# Side-chain changes in an antibody Fv against a beta-lactamase hydrolase-like protein

## The starting design

The starting design was a 222-residue antibody Fv that sat with both chains against its target, a beta-lactamase hydrolase-like protein phosphatase-like domain-containing protein from Rhodospirillales. The target sequence may represent one domain of that protein.

Target: MAIRQPAKVGKLLAGEQPSGDDLDVLKAQGVRSVVNLREDGERDRPSIPAEEGRQAEALGLSFVHLPVTVPELSPELVEQFRRTVDALPGPVYVHCGLGQRAVTLALIVDAQDTGASAEDAIRDAERQGFEITPEVKTFIRTQLDRD

Starting design: VH: QVQLQQSGAELVKPGASVKLSCKASGYTFTNAAVYWVKQRPGQGLEWIGEIRPRNDKTNFNEKFKSKATLTVDKSSSTAYMQLSSLTSEDSAVYYCTRGNPFEYWGQGTLVTVSA VL: DIQMTQSPASLSVSVGETVTITCRASENIQGLLAWYQQKQGKSPQLLVYAASALKDGVPSRFSGSGSGTQYSLKINSLQSEDFGSYYCQHVPSPPLTFGGGTKLEIK

This is the structural model for those sequences.
């Protein structure tokens, strides 16, 4: 099953969970690393993180599993995410199930670097077709509207 | 081209303080943290700490938390490390770096603490 | 905190030989490991990151490998310019601890 076109958010690509066939396409497009944000207990399609990791490594892609849930979003998790993606060969494709967690973390990191406002970052994500729930919008604002 | 230019060698007395500088060029200074590394003569590398210029956020190796103070001047794209209460244990080359992993290194600053 | 145990501490080898340096992490670091080379009197230089990605310009005789807690740097057909010290480092979680180093000397 083909995934939608990844969102380009600063230096990161963000989107939906890729299948093994999608991983081949991402590699052909120049992706060198994949970061999976899903927990092991999530409903898995097309693979669990351990299997995706084996598939990615077989293709010569770097792979990191960094589980994220919306209730556990925190400034510490944003920092861990930034450090993780900065340590990987780019381009880096970040994903969760449908893309919201991936796009959210990528937007925060990019906006921290560029000085973009929370509202501009949210609007840009929505223009790219990603739904951002009210809870997640509140988190984005807390990260980008700090004293 | 990314460059990190460090200040010159320092000869200082025990108990004094020294402030080392690291001037960055070739990239947007606020987009990457600056890291500091210690190397005593004939020995390995020790990470001291880091500072993110955008918000002055720091993180330290616990061993150096009371020894080193990290600051930045965004207008000159320069990071600073102050070392306080110097002893002979502080005699070393000090590097600044950029990236994680450390892709770009300054040339190092030799600090010699001598009575 | 993650500790990095690097071995051997030193190694005497001849030009043309193949060298393997190892680094063990105290916990799974998912390939988030870098290797540096430091020649006498010079700043360290990044060779490998993410366990196996070569920095641009690094000769292909260098290769990194490993997963979980066990990692290696291999130098095939050693050249005279490869002598010096080598360090592993776990990234990105602080403290960003280096391994103890491996000094590579001419036999």
């Amino acid at each position: 099953m083909a995934i939608r076109q990844p969102a380009k958010v600063g230096k990161l690509l963000a989107g939906e969970q890729p299948s093994g066939d999608d991983l081949d396409v991402l590699k052909a497009q120049g992706v060198r690393s994949v970061v999976n944000l899903r927990e092991d207990g999530e409903r898995d399609r097309p693979s669990i993180p351990a299997e995706e990791g084996r598939q990615a490594e077989a293709l010569g892609l770097s792979f990191v599993h960094l589980p994220v849930t919306v209730p556990e979003l925190s400034p510490e998790l944003v920092e861990q995410f930034r450090r993780t993606v900065d340590a990987l060969p780019g381009p880096v494709y970040v994903h969760c199930g449908l893309g919201q967690r991936a796009v959210t973390l990528a937007l925060i990191v990019d906006a921290q670097d560029t000085g973009a406002s929370a509202e501009d970052a949210i609007r840009d994500a929505e223009r790219q077709g990603f739904e951002i729930t009210p809870e997640v919008k509140t988190f984005i604002r807390t990260q980008l509207d700090r004293d | 081209q990314v460059q990190l230019q460090q200040s010159g060698a320092e000869l200082v007395k025990p108990g004094a303080s020294v402030k080392l500088s690291c001037k960055a060029s070739g990239y947007t200074f606020t987009n990457a943290a600056v890291y500091w590394v210690k190397q005593r003569p004939g020995q390995g590398l020790e990470w001291i700490g880091e500072i993110r210029p955008r918000n002055d956020k720091t993180n330290f190796n616990e061993k150096f938390k009371s020894k080193a103070t990290l600051t930045v001047d965004k207008s000159s794209s320069t990071a600073y490390m102050q070392l306080s209460s110097l002893t002979s244990e502080d005699s070393a080359v000090y590097y600044c770096t950029r990236g994680n992993p450390f892709e770009y290194w300054g040339q190092g600053t030799l600090v010699t603490v001598s009575a | 905190d993650i500790q990095m145990t690097q071995s051997p501490a030193s190694l005497s080898v001849s030009v043309g030989e193949t060298v393997t340096i190892t680094c063990r992490a105290s916990e799974n670091i998912q390939g988030l490991l870098a290797w540096y080379q430091q020649k006498q009197g010079k700043s360290p230089q990044l060779l490998v990151y993410a366990a196996s990605a070569l920095k641009d310009g690094v000769p292909s005789r260098f290769s990194g490998s490993g997963s979980g807690t066990q990692y290696s740097l291999k130098i095939n057909s050693l050249q005279s310019e490869d002598f010096g010290s080598y360090y592993c480092q776990h990234v990105p979680s602080p403290p960003l601890t280096f391994g103890g180093g491996t000094k590579l000397e001419i036999k």

All structures and binding outcomes were model predictions, and experiments might show otherwise. Binder residues are marked HC (heavy chain) or LC (light chain), and unmarked residues belong to the target. Numbering runs sequentially along each chain, not by an antibody scheme.

The heavy chain met a largely polar, helical surface. HC Glu50 formed a salt bridge with Arg83, HC Arg52 lay against Arg82, HC Arg54 reached Gln112, and HC Asn100 and HC Pro101 met Ala87. The light chain covered more hydrophobic ground, with LC Gln30 and LC Leu32 on Val64, and LC Tyr49, LC Ala50 and LC Ala53 around Pro89. LC Pro92 and LC Pro94 rested on Arg83.

A script chose the changes, and each variant was built on the running best and compared with it.

## HC E103R

HC Glu103, in CDR-H3, had no persistent contact with the target before it was changed to arginine. Predicted affinity rose, and the variant became the running best. The arginine found no steady partner either, so direct contacts did not explain the gain. A longer-range electrostatic effect of reversing the charge was one possibility.

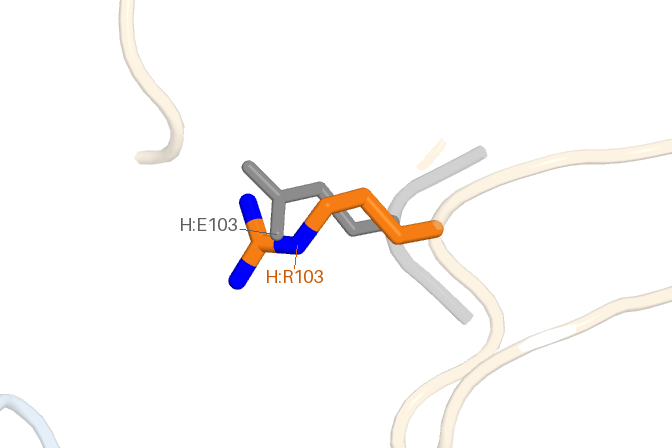
HC E103R, with the old side chain in gray and the new one in orange; target residues, blue in close-ups, are too distant to be drawn here. Here and below, any dashes link polar atoms that lie close in one sampled model; a bond that most other predictions lack is treated as absent in the text.

## HC P101M

Methionine replaced HC Pro101, a CDR-H3 residue that rested against Ala87. The variant ranked lower and was dropped. HC Met101 still lay on Ala87, and HC Arg52 gained packing against Arg82, but LC Ala53 lost its contact with Pro89. Because proline restricts the backbone, it may have held the loop in a shape that the flexible methionine supported less well.

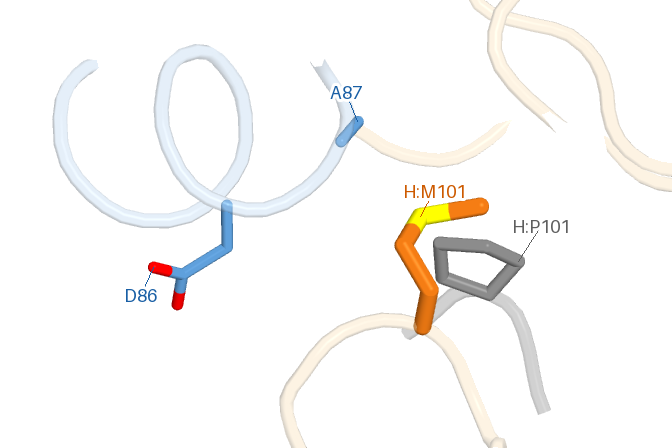
HC P101M beside target residues Asp86 and Ala87.

## HC E50L

In CDR-H2, HC Glu50 paired with Arg83 while lying close to the similarly charged Glu79. Changing it to leucine sent computed binding sharply down, and the glutamate stayed. The variant could not be placed reliably on the target. Leucine would remove any repulsion from Glu79, but leaving Arg83 without its counter-charge probably cost much more.

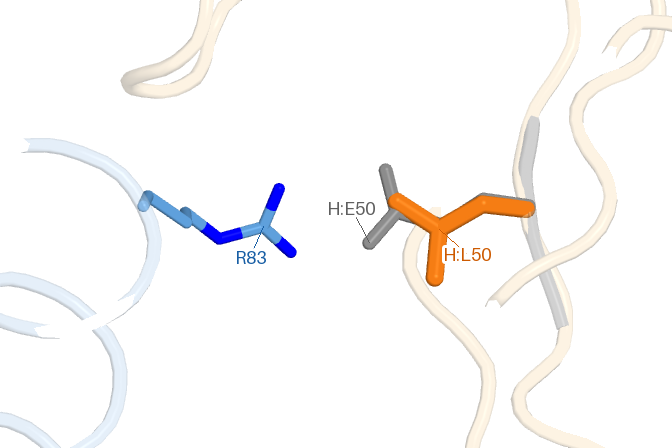
HC E50L overlaid on the earlier design's pose, with target residue Arg83.

## LC S93Q

LC Ser93 in CDR-L3, which only grazed Arg83, was changed to glutamine. This was predicted to improve binding, and the change joined HC E103R in the running best. LC Gln93 hydrogen-bonded to Thr84 and the backbone of Gln80, and it packed against Gln80 and Arg83. The longer side chain apparently carried a polar group to a part of the helix that serine could not reach.

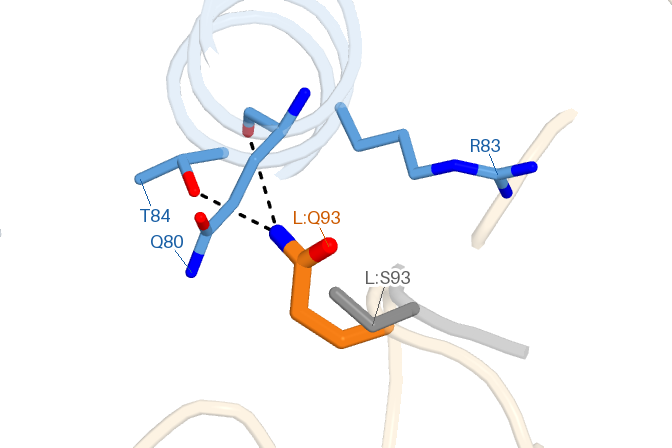
LC S93Q with target residues Gln80, Arg83 and Thr84.

## LC A50I

Isoleucine took the place of LC Ala50, a CDR-L2 residue in light contact with Ser62, Ala87, Leu88 and Pro89. Predicted affinity fell steeply, leaving the running best unchanged. No dependable bound arrangement emerged. With the target already close around the alanine methyl group, a bulky, beta-branched side chain probably did not fit, even beside hydrophobic neighbors.

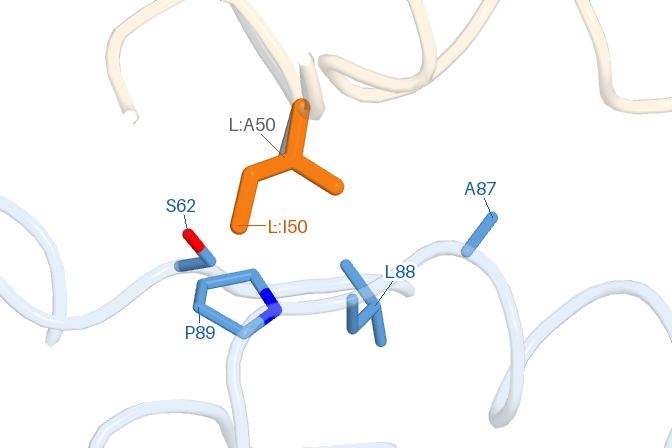
LC A50I superimposed on the earlier design's pose, among target residues Ser62, Ala87, Leu88 and Pro89.

## HC E50Y

HC Glu50, the salt-bridge partner of Arg83 and neighbor of Glu79, was next changed to tyrosine. The variant ranked far lower and was discarded. Its position on the target was too uncertain for contacts to be read. Tyrosine can hydrogen-bond and stack against arginine, but this seemed no substitute for a negative charge, and the ring may also have crowded the site.

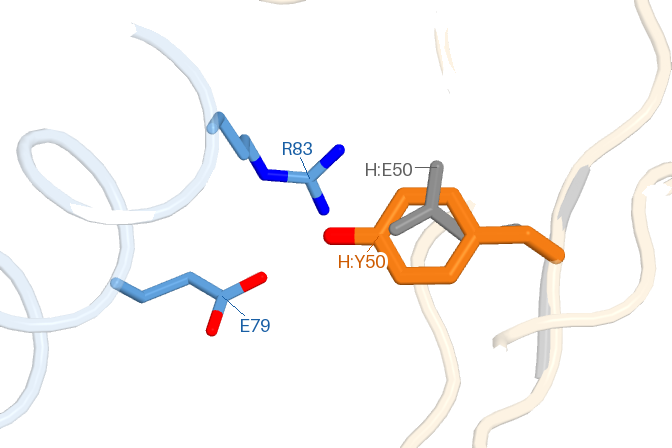
HC E50Y laid onto the earlier design's pose, with target residues Glu79 and Arg83.

## LC P92Y

LC Pro92 in CDR-L3 lay against Arg83 and Ala87 and hydrogen-bonded to Arg83 through its backbone. With tyrosine in its place, computed binding went up, and the change was carried forward.

The tyrosine itself only brushed Arg83, and LC Gln93 lost its hydrogen bond to Gln80 and its packing against Gln80 and Arg83. The new contacts came from the heavy chain: HC Asn31 hydrogen-bonded to the backbone of Asp113, and HC Asn100 to the backbones of Arg83 and Ala87. The benefit may therefore have been indirect, arising from a shift in how the Fv was seated.

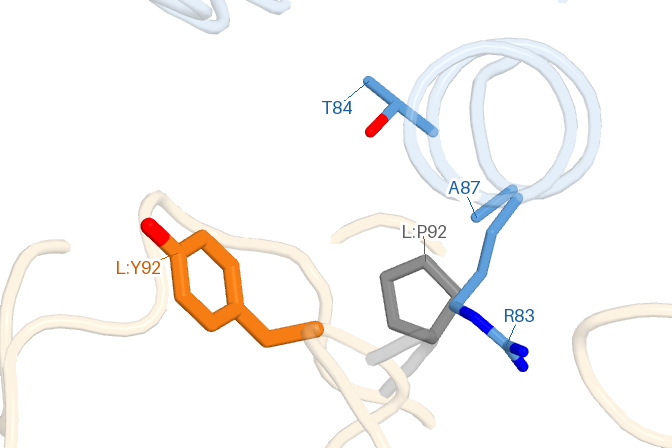
LC P92Y with target residues Arg83, Thr84 and Ala87.

## HC E50Q

Glutamine was substituted for HC Glu50, which still bridged to Arg83 near Glu79. The change was predicted to impair binding severely and was not kept. HC Gln50 made only glancing contact with those residues. Since glutamine has nearly the shape of glutamate but no charge, this variant pointed to the lost salt bridge as the likely weakness it shared with the leucine and tyrosine variants.

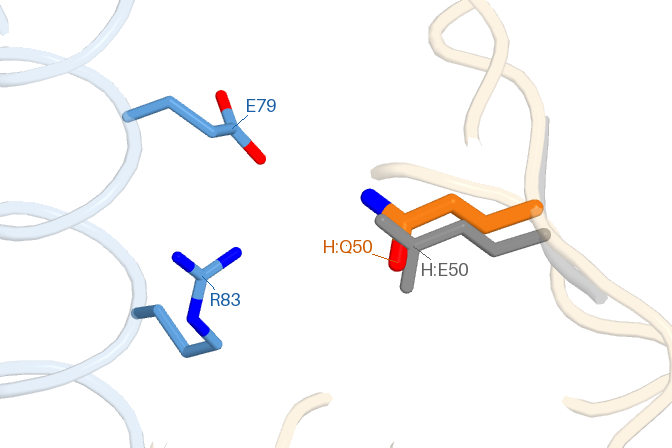
HC E50Q beside target residues Glu79 and Arg83.

## LC L32A

LC Leu32 in CDR-L1, nestled against Val64 and Leu88, was shortened to alanine. A large fall in predicted affinity followed, so the leucine was retained. The prediction gave no trustworthy placement for this variant. Alanine was probably too short to cover the hydrophobic patch that leucine had shielded from water.

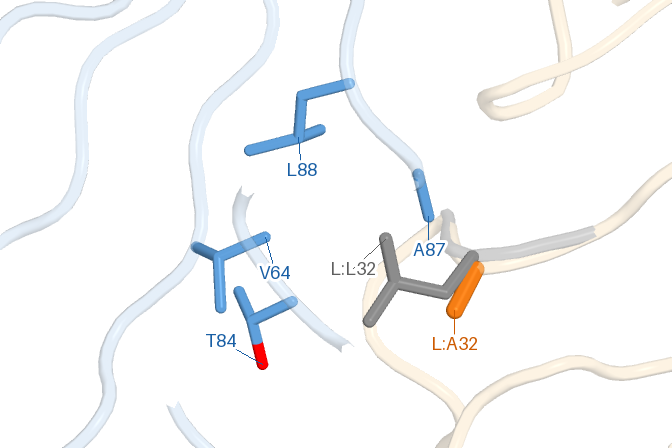
LC L32A overlaid on the earlier design's pose, with target residues Val64, Thr84, Ala87 and Leu88.

## LC Y49N

The framework residue LC Tyr49, which lay across Leu88 and Pro89, was changed to asparagine. Computed binding went down markedly, and the running best stood.

LC Asn49 only skimmed Ala87 and Pro89. Heavy-chain contacts also shifted: HC Lys57 gained a salt bridge with Glu79, and HC Arg54 and HC Asn100 gained hydrogen bonds to the backbones of Asp113 and Asp86, respectively. HC Asn31 lost its hold on Asp113, and HC Arg54 its packing against Gln112. The new polar contacts apparently could not make up for losing a broad aromatic face on a nonpolar surface.

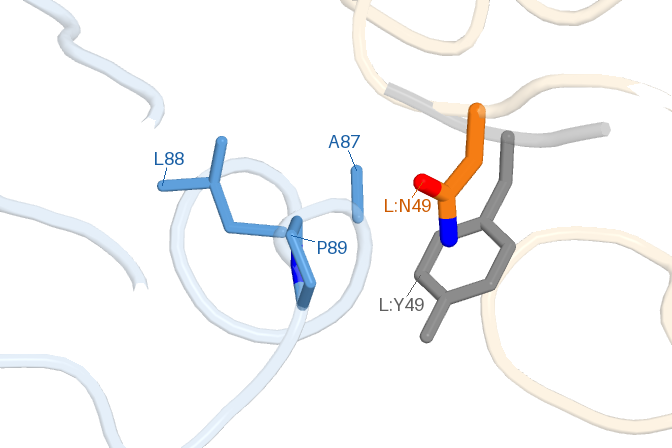
LC Y49N with target residues Ala87, Leu88 and Pro89.

## HC R54W

HC Arg54 in CDR-H2 leaned on Gln112 and hydrogen-bonded to it, close to the positive charge of Arg82. Its replacement by tryptophan ranked much lower and was set aside. The ring packed against Arg82 and Gln112, but the hydrogen bond to Gln112 was gone, as was the one from HC Asn31 to the Asp113 backbone. This suggested that flexible hydrogen bonding mattered more here than added packing or relief from charge repulsion.

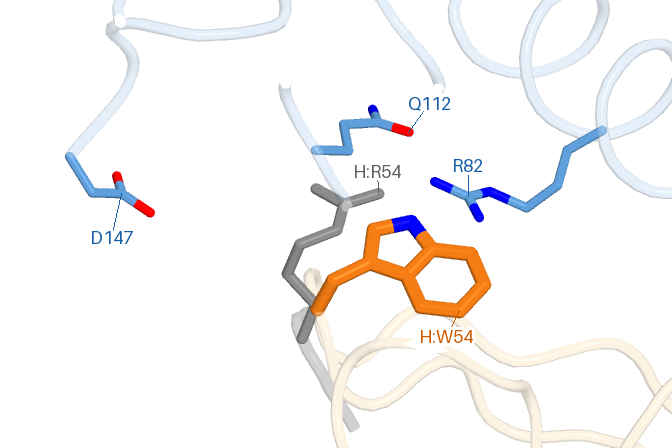
HC R54W with target residues Arg82, Gln112 and Asp147.

## HC R103K

HC Arg103, by now in faint contact with Asp86, was exchanged for lysine. Predicted affinity was essentially unchanged, and arginine remained in the running best. The lysine had no lasting target contact. The similar showing of the two basic residues fitted the idea that charge mattered more at this position than a specific interaction.

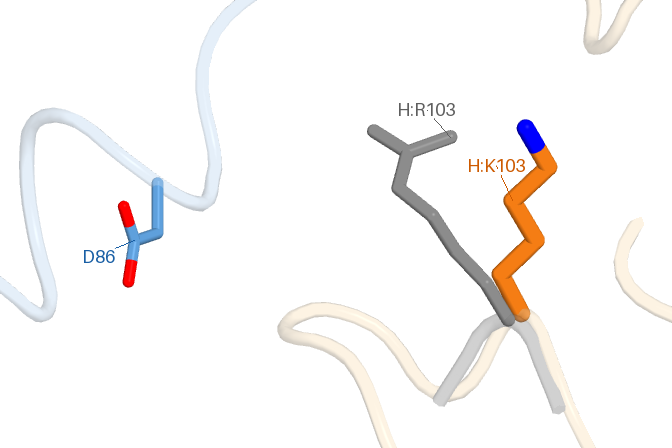
HC R103K with target residue Asp86.

## HC N31G

Glycine replaced HC Asn31, a CDR-H1 residue that sat against Asp113 and hydrogen-bonded to its backbone. The variant ranked about level with the running best and was not adopted. HC Gly31 made only marginal contact with Arg82 and Asp113, and LC Gln30 stopped packing against His65. The asparagine's contacts thus seemed to contribute little on balance, which also cautioned against crediting them with the gain from LC P92Y.

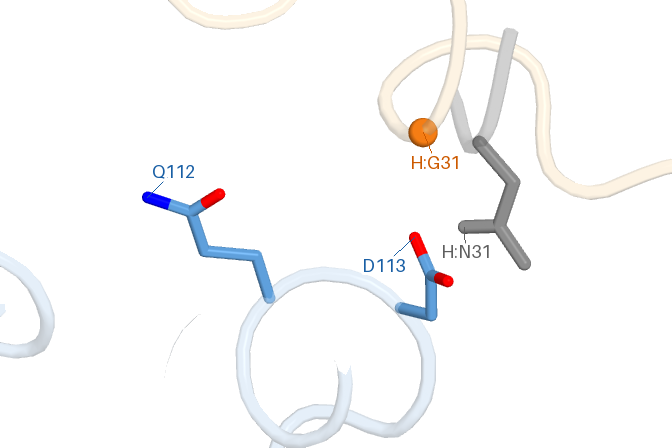
HC N31G beside target residues Gln112 and Asp113.

## LC L96G

LC Leu96 in CDR-L3, which scarcely reached Arg83, was changed to glycine. Computed binding held roughly steady, and the running best kept its leucine. The glycine made no consistent target contact, while HC Arg54 gained a salt bridge with Asp113. Either the leucine added little to the interface, or the new bridge offset its loss.

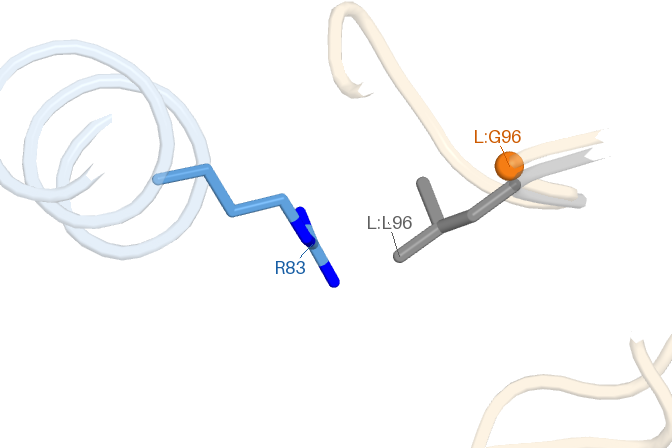
LC L96G with target residue Arg83.

## HC E103R with LC P92Y/S93Q

The best design overall combined HC E103R with LC P92Y/S93Q. It ranked far higher than the starting design, and its interface was predicted with confidence.

Final design: VH: QVQLQQSGAELVKPGASVKLSCKASGYTFTNAAVYWVKQRPGQGLEWIGEIRPRNDKTNFNEKFKSKATLTVDKSSSTAYMQLSSLTSEDSAVYYCTRGNPFRYWGQGTLVTVSA VL: DIQMTQSPASLSVSVGETVTITCRASENIQGLLAWYQQKQGKSPQLLVYAASALKDGVPSRFSGSGSGTQYSLKINSLQSEDFGSYYCQHVYQPPLTFGGGTKLEIK

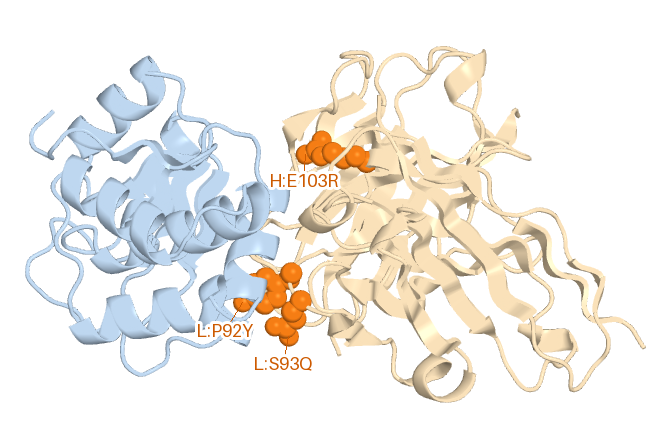
The whole final complex, with the target in pale blue, the binder in pale orange and the side chains that differ from the start as orange spheres.

## What the predictions favored

The modelled interface rested on a charge pair and a hydrophobic patch. Arg83 called for a negative partner at HC position 50, despite the nearby Glu79. The patch formed by Val64, Leu88 and Pro89 favored substantial nonpolar surfaces, supplied by LC Leu32 and LC Tyr49, alongside a small residue at LC position 50. The predictions also preferred a long hydrogen-bond donor at HC position 54, facing Gln112, and proline at HC position 101, against Ala87.

Predicted gains came from a positive charge at HC position 103, a longer polar side chain at LC position 93 and tyrosine at LC position 92, the last probably acting indirectly. HC position 31 and LC position 96 each tolerated glycine. The changes most strongly disfavored were neutralizing HC Glu50, shrinking LC Leu32 or LC Tyr49, adding branched bulk at LC Ala50, and trading HC Arg54 for a large aromatic ring.